# Design review: a minibinder against bacterial OsmC

Target, osmotically inducible protein OsmC: MGSFKVSFPGNKKVDVAFQNFEIKTDQSVKNGGDETAPEPFAVFLSSLAACAGIYAKSFCDTRNLSTENMQLFLDVSFKKGQSHMEEIKIRLHVDSNFPEKYIKPIIKAMEGCAVKNQLHPDIRTDTSVIYPDQG

Starting binder, 81 residues: NNGRGDYSDAEVDAVLARYVAKGEAEGLEFDAEDRSNFREHMATLTRAQLERLAELIEDPEVSHAQATLYLATAWERPKRQ

The site on OsmC was mostly helical and had two parts. One ran from I54 to the loop residue N64, offering Y55, S58 and T62 for packing beside the charged D61 and R63. The other ran from K101 to G112, with Y102, P105 and A109 set among the positive charges of K101 and K108.

The starting binder covered the first part with helices 2 and 4, and met the second mainly through residues 26 to 34, a stretch rich in acidic side chains. All structures and binding effects described here were computed, not measured. Each trial modified the current lead, initially the starting binder.

## Trial 1: L28K and E76R

Compared with the current lead, the binder carrying L28K and E76R showed a large loss of predicted affinity. Binder loop residue L28 had rested against target P105 and K108, while binder E76 lay near the like-charged target D61. The variant could not be placed reliably on OsmC. A lysine facing target K108 may have been repelled, but the two changes were not separated.

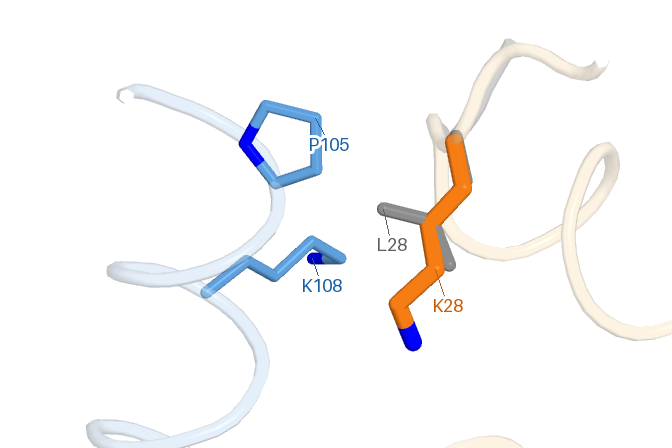
L28K overlaid on the earlier pose beside target P105 and K108, with the old side chain gray, the new one orange and target residues blue. In every panel, a dashed line is a polar contact in that particular model; the text counts only contacts that most of the models share.

## Trial 2: D31A and H41S

The variant with D31A and H41S was predicted to be strongly affinity-lowering. Binder D31, in a loop, had formed a salt bridge with target K101. On binder helix 2, H41 had touched target T62 and hydrogen-bonded to target N64 and the D61 backbone. No dependable pose emerged, plausibly because the small replacements gave up polar contacts on both parts of the site.

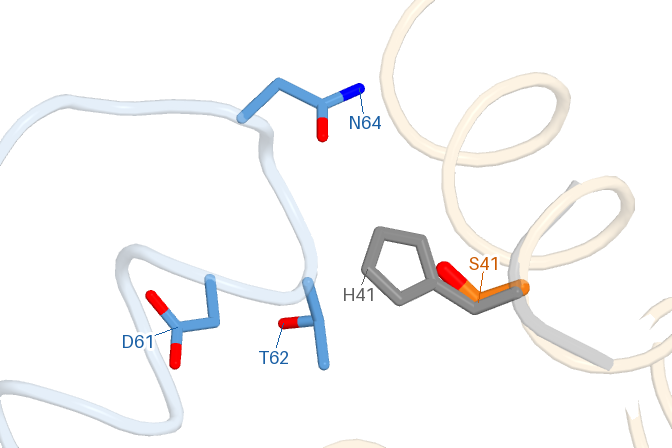
H41S overlaid on the earlier pose, with target D61, T62 and N64.

## Trial 3: E26R and L71I

The E26R and L71I variant was expected to bind far less tightly than the current lead. E26, on binder helix 1, had made a backbone hydrogen bond with target K108, and L71, on binder helix 4, had leaned on target T62. The new binding geometry was uncertain. Either positive charge near the target lysine or a beta-branched residue within the helix could have been responsible.

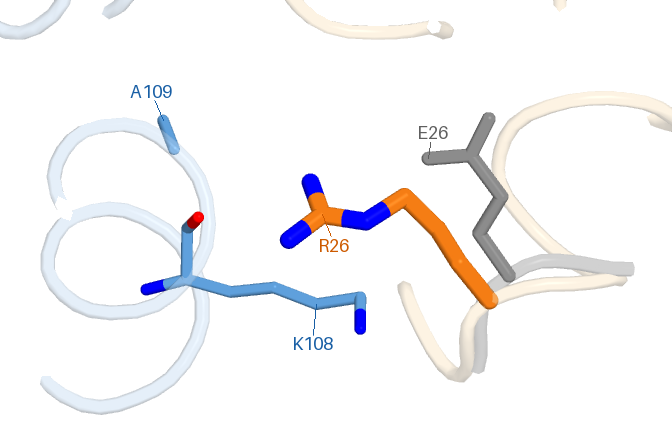
E26R overlaid on the earlier pose, with target K108 and A109.

## Trial 4: F38Q

Following F38Q, modelled binding was reduced. The phenylalanine on binder helix 2 had lain against target T62 and R63, and the variant had no well-defined pose. Polar, flexible glutamine probably made a poor substitute for that hydrophobic surface.

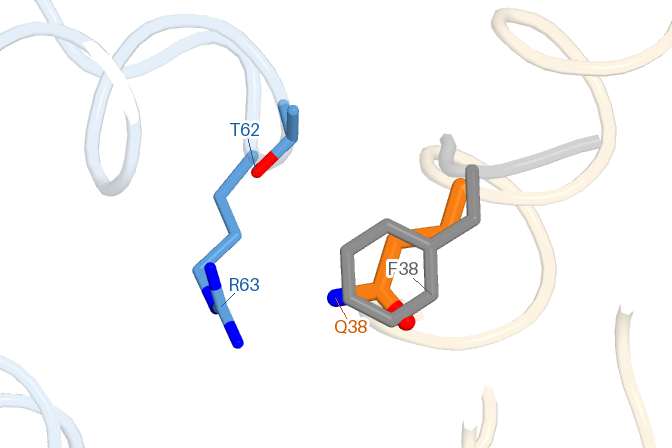
F38Q with target T62 and R63.

## Trial 5: E26D, E33D and E61L

With E26D, E33D and E61L in place, predicted binding fell sharply. Binder E26 had made its backbone bond with target K108, binder E33 had paired with target K101, and binder E61 had only grazed target K116. Aspartate keeps the charge of glutamate but is one carbon shorter, so lost reach may have mattered. Without a trustworthy pose, the cause remained open.

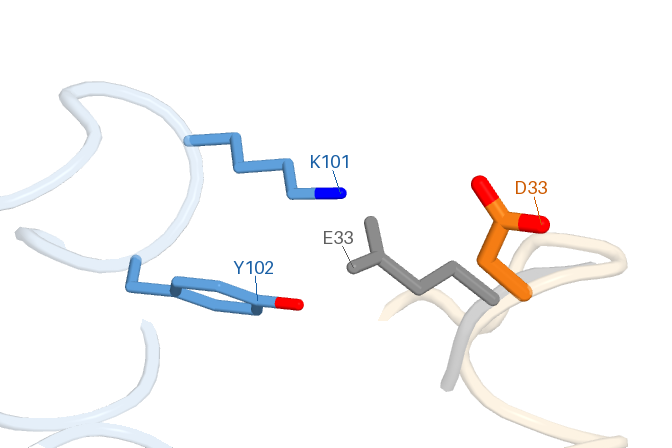
E33D overlaid on the earlier pose, with target K101 and Y102.

## Trial 6: A65G

Relative to the current lead, the binder carrying A65G showed a loss of computed affinity. The alanine on binder helix 4 had nestled against target Y55 and A109, and the variant could not be positioned with confidence. Glycine removes the methyl group and tends to loosen helices, either of which could explain the loss.

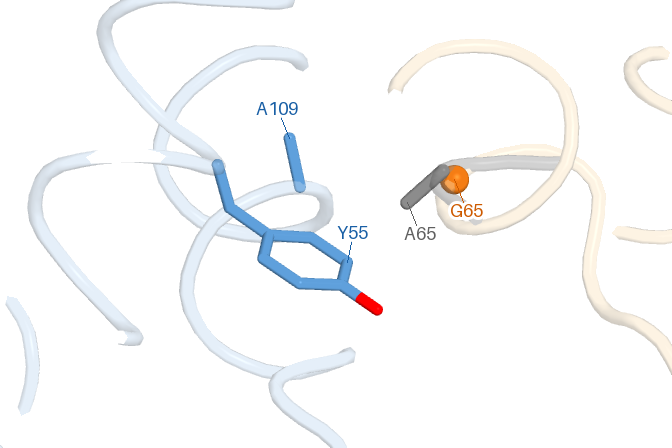
A65G with target Y55 and A109.

## Trial 7: L28F and F38L

The L28F and F38L variant was predicted to be roughly affinity-preserving. Binder F28 kept the contacts with target P105 and K108, whereas binder L38 only brushed target T62 and R63. Both positions seemed to tolerate another hydrophobic residue, although a gain at one could have masked a loss at the other. The starting binder remained the current lead.

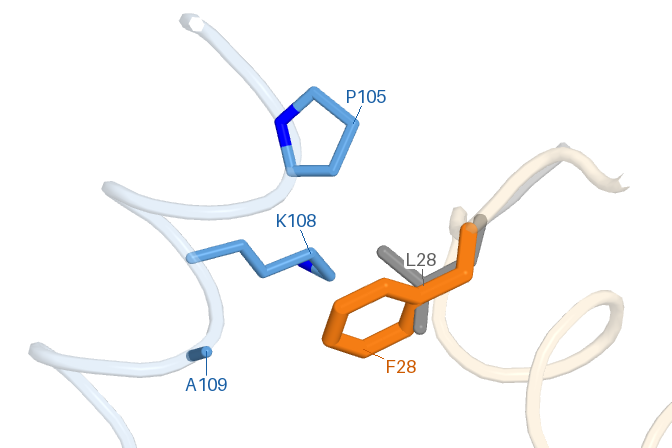
L28F with target P105, K108 and A109.

## Trial 8: D34S

The D34S variant was expected to bind much less tightly than the current lead. D34, on binder helix 2, had both hydrogen-bonded to target Y102 and pressed against it. With serine there was no reliable pose. This suggested that a short, neutral hydroxyl could not replace the carboxylate beside the target's tyrosine and neighbouring K101.

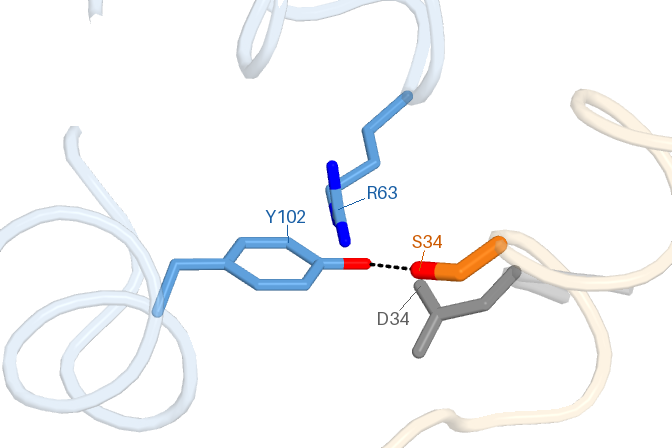
D34S with target R63 and Y102.

## Trial 9: H41K

Following H41K, predicted binding was enhanced. Binder K41 retained the packing with target T62 and the hydrogen bond to target N64, but not the bond to the target D61 backbone. Binder L69 also lost touch with target I54. These contacts did not explain the gain, though a positive charge near target D61 may have helped. H41K was carried forward.

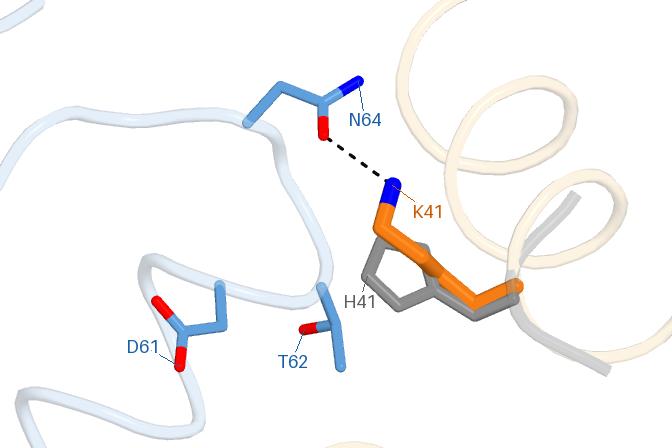
H41K with target D61, T62 and N64.

## Trial 10: L28I and N37D

With L28I and N37D in place, computed binding fell. Binder I28 still met target K108 but no longer P105. On binder helix 2, D37 kept its packing with target R63 and its bond to target N64, but lost the hydrogen bond to the R63 backbone, perhaps because aspartate lacks the amide donor of asparagine. Either loss could have contributed.

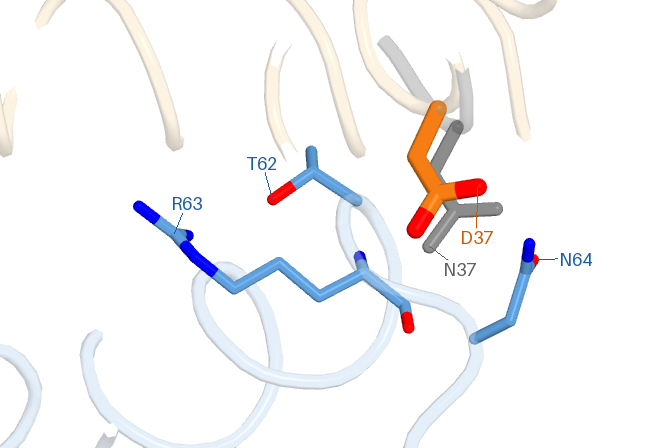
N37D with target T62, R63 and N64.

## Trial 11: D34I and E76R

Against the current lead, the binder carrying D34I and E76R showed a large loss of predicted affinity. Binder E76 had no persistent target contact in this lead, while isoleucine at binder position 34 could not supply the side-chain hydrogen bond to target Y102. No pose was dependable, but the earlier D34S result made D34I the likelier cause.

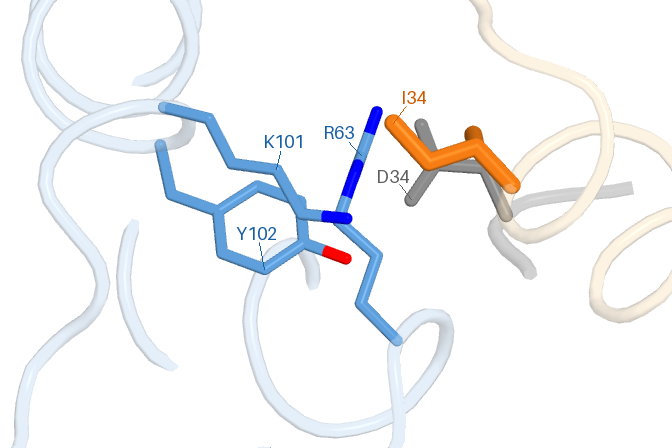
D34I with target R63, K101 and Y102.

## Trial 12: G3S, F38I and Q66K

The variant with G3S, F38I and Q66K was modelled as affinity-lowering. Binder position 3 made no lasting contact in either form. Binder I38 reached target T62 but not R63, and binder K66 only skimmed target Y55, where glutamine had packed. Thinner packing may have outweighed a new contact between binder L69 and target S58.

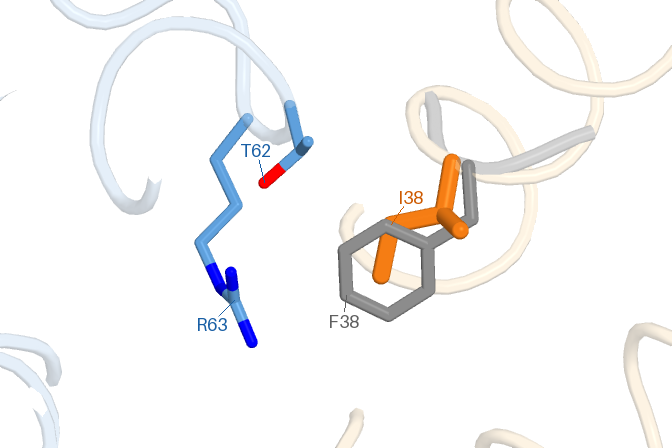
F38I with target T62 and R63.

## Trial 13: S63N and T68E

The S63N and T68E variant was expected to bind more tightly than the current lead. In a binder loop, N63 hydrogen-bonded to the target G112 backbone, where serine had made no stable contact. On binder helix 4, E68 kept the packing with target T62 and added a hydrogen bond to it and a salt bridge with target R63.

Elsewhere, binder R77 paired with target D61, and binder N37 lost its bond to the target R63 backbone. The longer side chains probably helped by reaching new polar partners, though their shares were unknown. Both changes were kept.

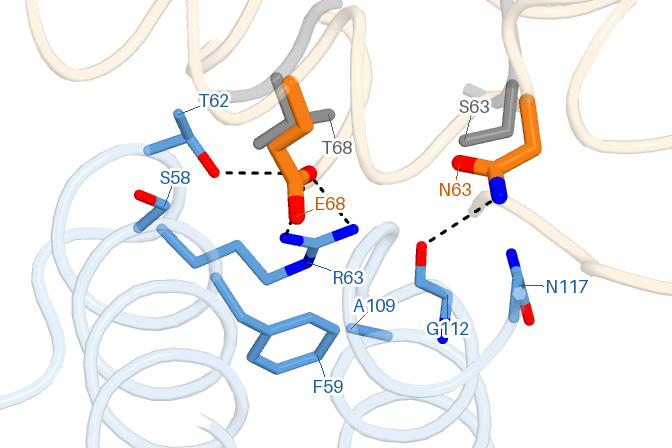
T68E and S63N with target residues including T62, R63 and G112.

## Trial 14: E33P, Q66R and E68D

Following E33P, Q66R and E68D, predicted binding was greatly reduced. Binder P33 lost the salt bridge to target K101, and binder R66 scarcely met target Y55, while binder D68 kept the interactions of glutamate. Binder D34 picked up target K101, binder N37 traded packing with target R63 for a bond to the target T62 backbone, and binder R77 released target D61. Proline may also have disturbed helix 2, but no change could be blamed alone.

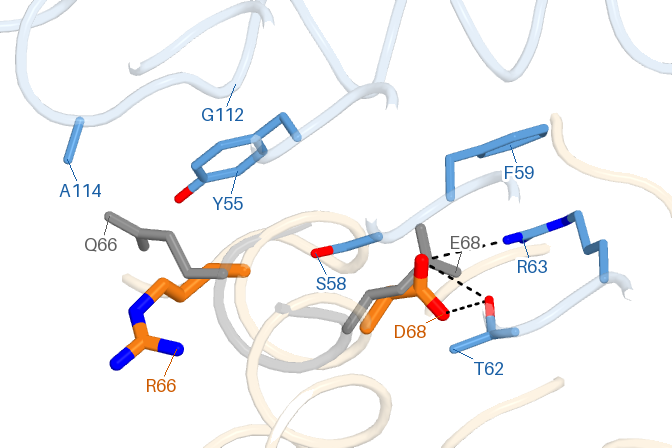
E68D and Q66R with target residues including Y55, T62 and R63.

## Trial 15: V20L, H64F and E76Q

With V20L, H64F and E76Q in place, modelled binding rose. None of the replaced binder residues had held a steady target contact. Afterwards only F64, on binder helix 4, lightly touched target R63, and the bridge between binder R77 and target D61 was gone. The contacts left the gain unexplained, although better packing within the binder was a possibility. All three changes entered the current lead.

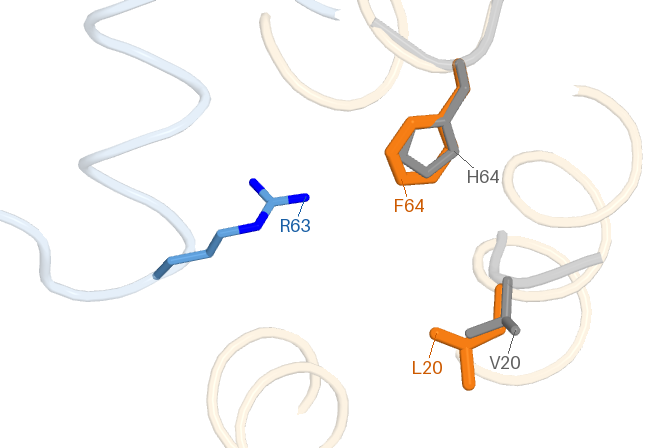
H64F and V20L with target R63.

## Trial 16: E26D and D31E

Compared with the current lead, the binder carrying E26D and D31E showed a loss of predicted affinity. Binder D26 preserved the backbone hydrogen bond with target K108. Binder E31 lay against target K101 but no longer formed the salt bridge, suggesting that this pairing depended on length as well as charge.

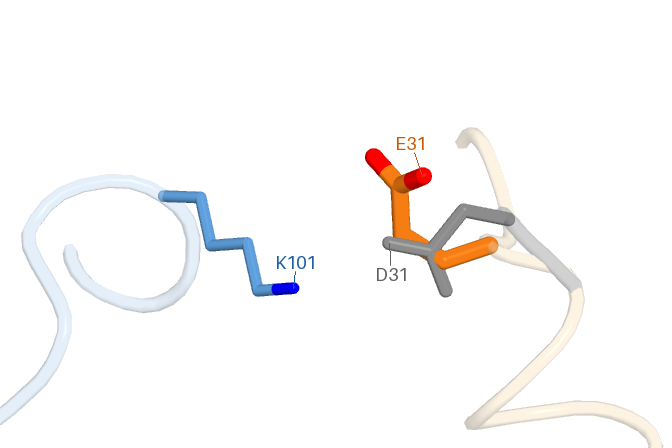
D31E with target K101.

## Trial 17: D34V and K41D

The D34V and K41D variant was predicted to be strongly affinity-lowering. Binder D34 had engaged target Y102, and binder K41 target T62 and N64. The variant had no credible pose. Valine cannot make a side-chain hydrogen bond, and aspartate at position 41 may have been repelled by target D61.

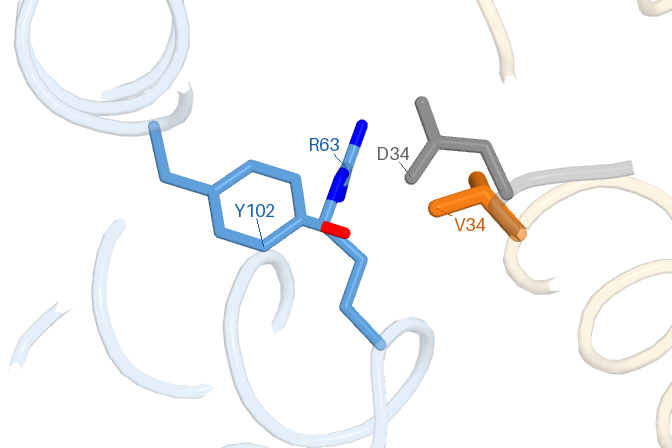
D34V with target R63 and Y102.

## Trial 18: D31Y, F38D and L69P

The variant with D31Y, F38D and L69P was expected to bind far less tightly than the current lead. The changes removed the acid paired with target K101, replaced the ring against target T62 and R63 with a charge, and put proline into binder helix 4 where leucine had met target Y55. Any of these could have hurt, and the pose was too uncertain to tell them apart.

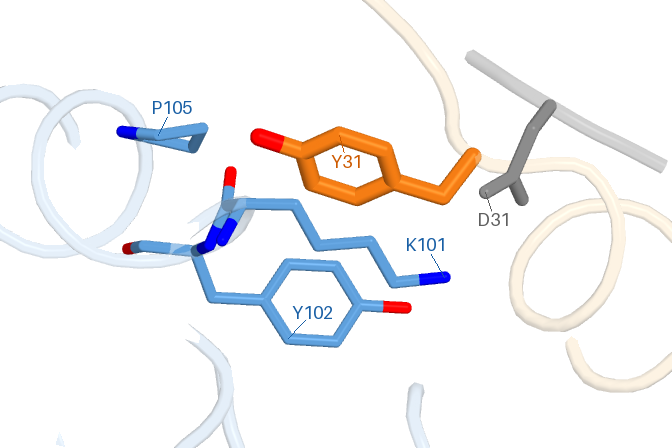
D31Y overlaid on the earlier pose, with target K101, Y102 and P105.

## The final design

The best design came from trial 15: NNGRGDYSDAEVDAVLARYLAKGEAEGLEFDAEDRSNFREKMATLTRAQLERLAELIEDPEVNFAQAELYLATAWQRPKRQ

It carried V20L, H41K, S63N, H64F, T68E and E76Q. It was predicted to bind far better than the starting binder, through a confidently modelled interface.

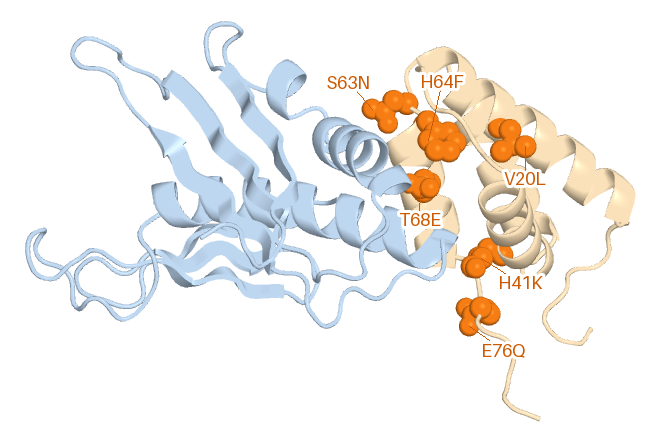
The final complex, with the target pale blue, the binder pale orange and side chains that differ from the start as orange spheres.

## What OsmC wants from a binder

The predictions favored acidic binder residues facing target K101 and Y102: D31 and E33 for salt bridges, and D34 for the hydrogen bond to the tyrosine. The evidence was clearest for D34, the only one of these changed alone. They also favored hydrophobic binder residues at position 28, against target P105 and K108, and at 38, against target T62 and R63. Binder A65, Q66 and L69 covered target Y55, with binder L71 and A72 extending the packing to target T62 and S58.

Near target D61 and N64, lysine was preferred to histidine at binder position 41. Binder N63 and E68 were favored as a pair, reaching the target's G112 backbone and its T62 and R63, respectively. Binder L20, F64 and Q76 were supported only as a group.

The predictions argued against replacing binder D34, or placing glutamine at 38 or glycine at 65. More tentatively, since these came in combinations, they disfavored positive charge near target K108, an acid at binder position 41, proline in the interface helices, and altered lengths for the acids facing target K101.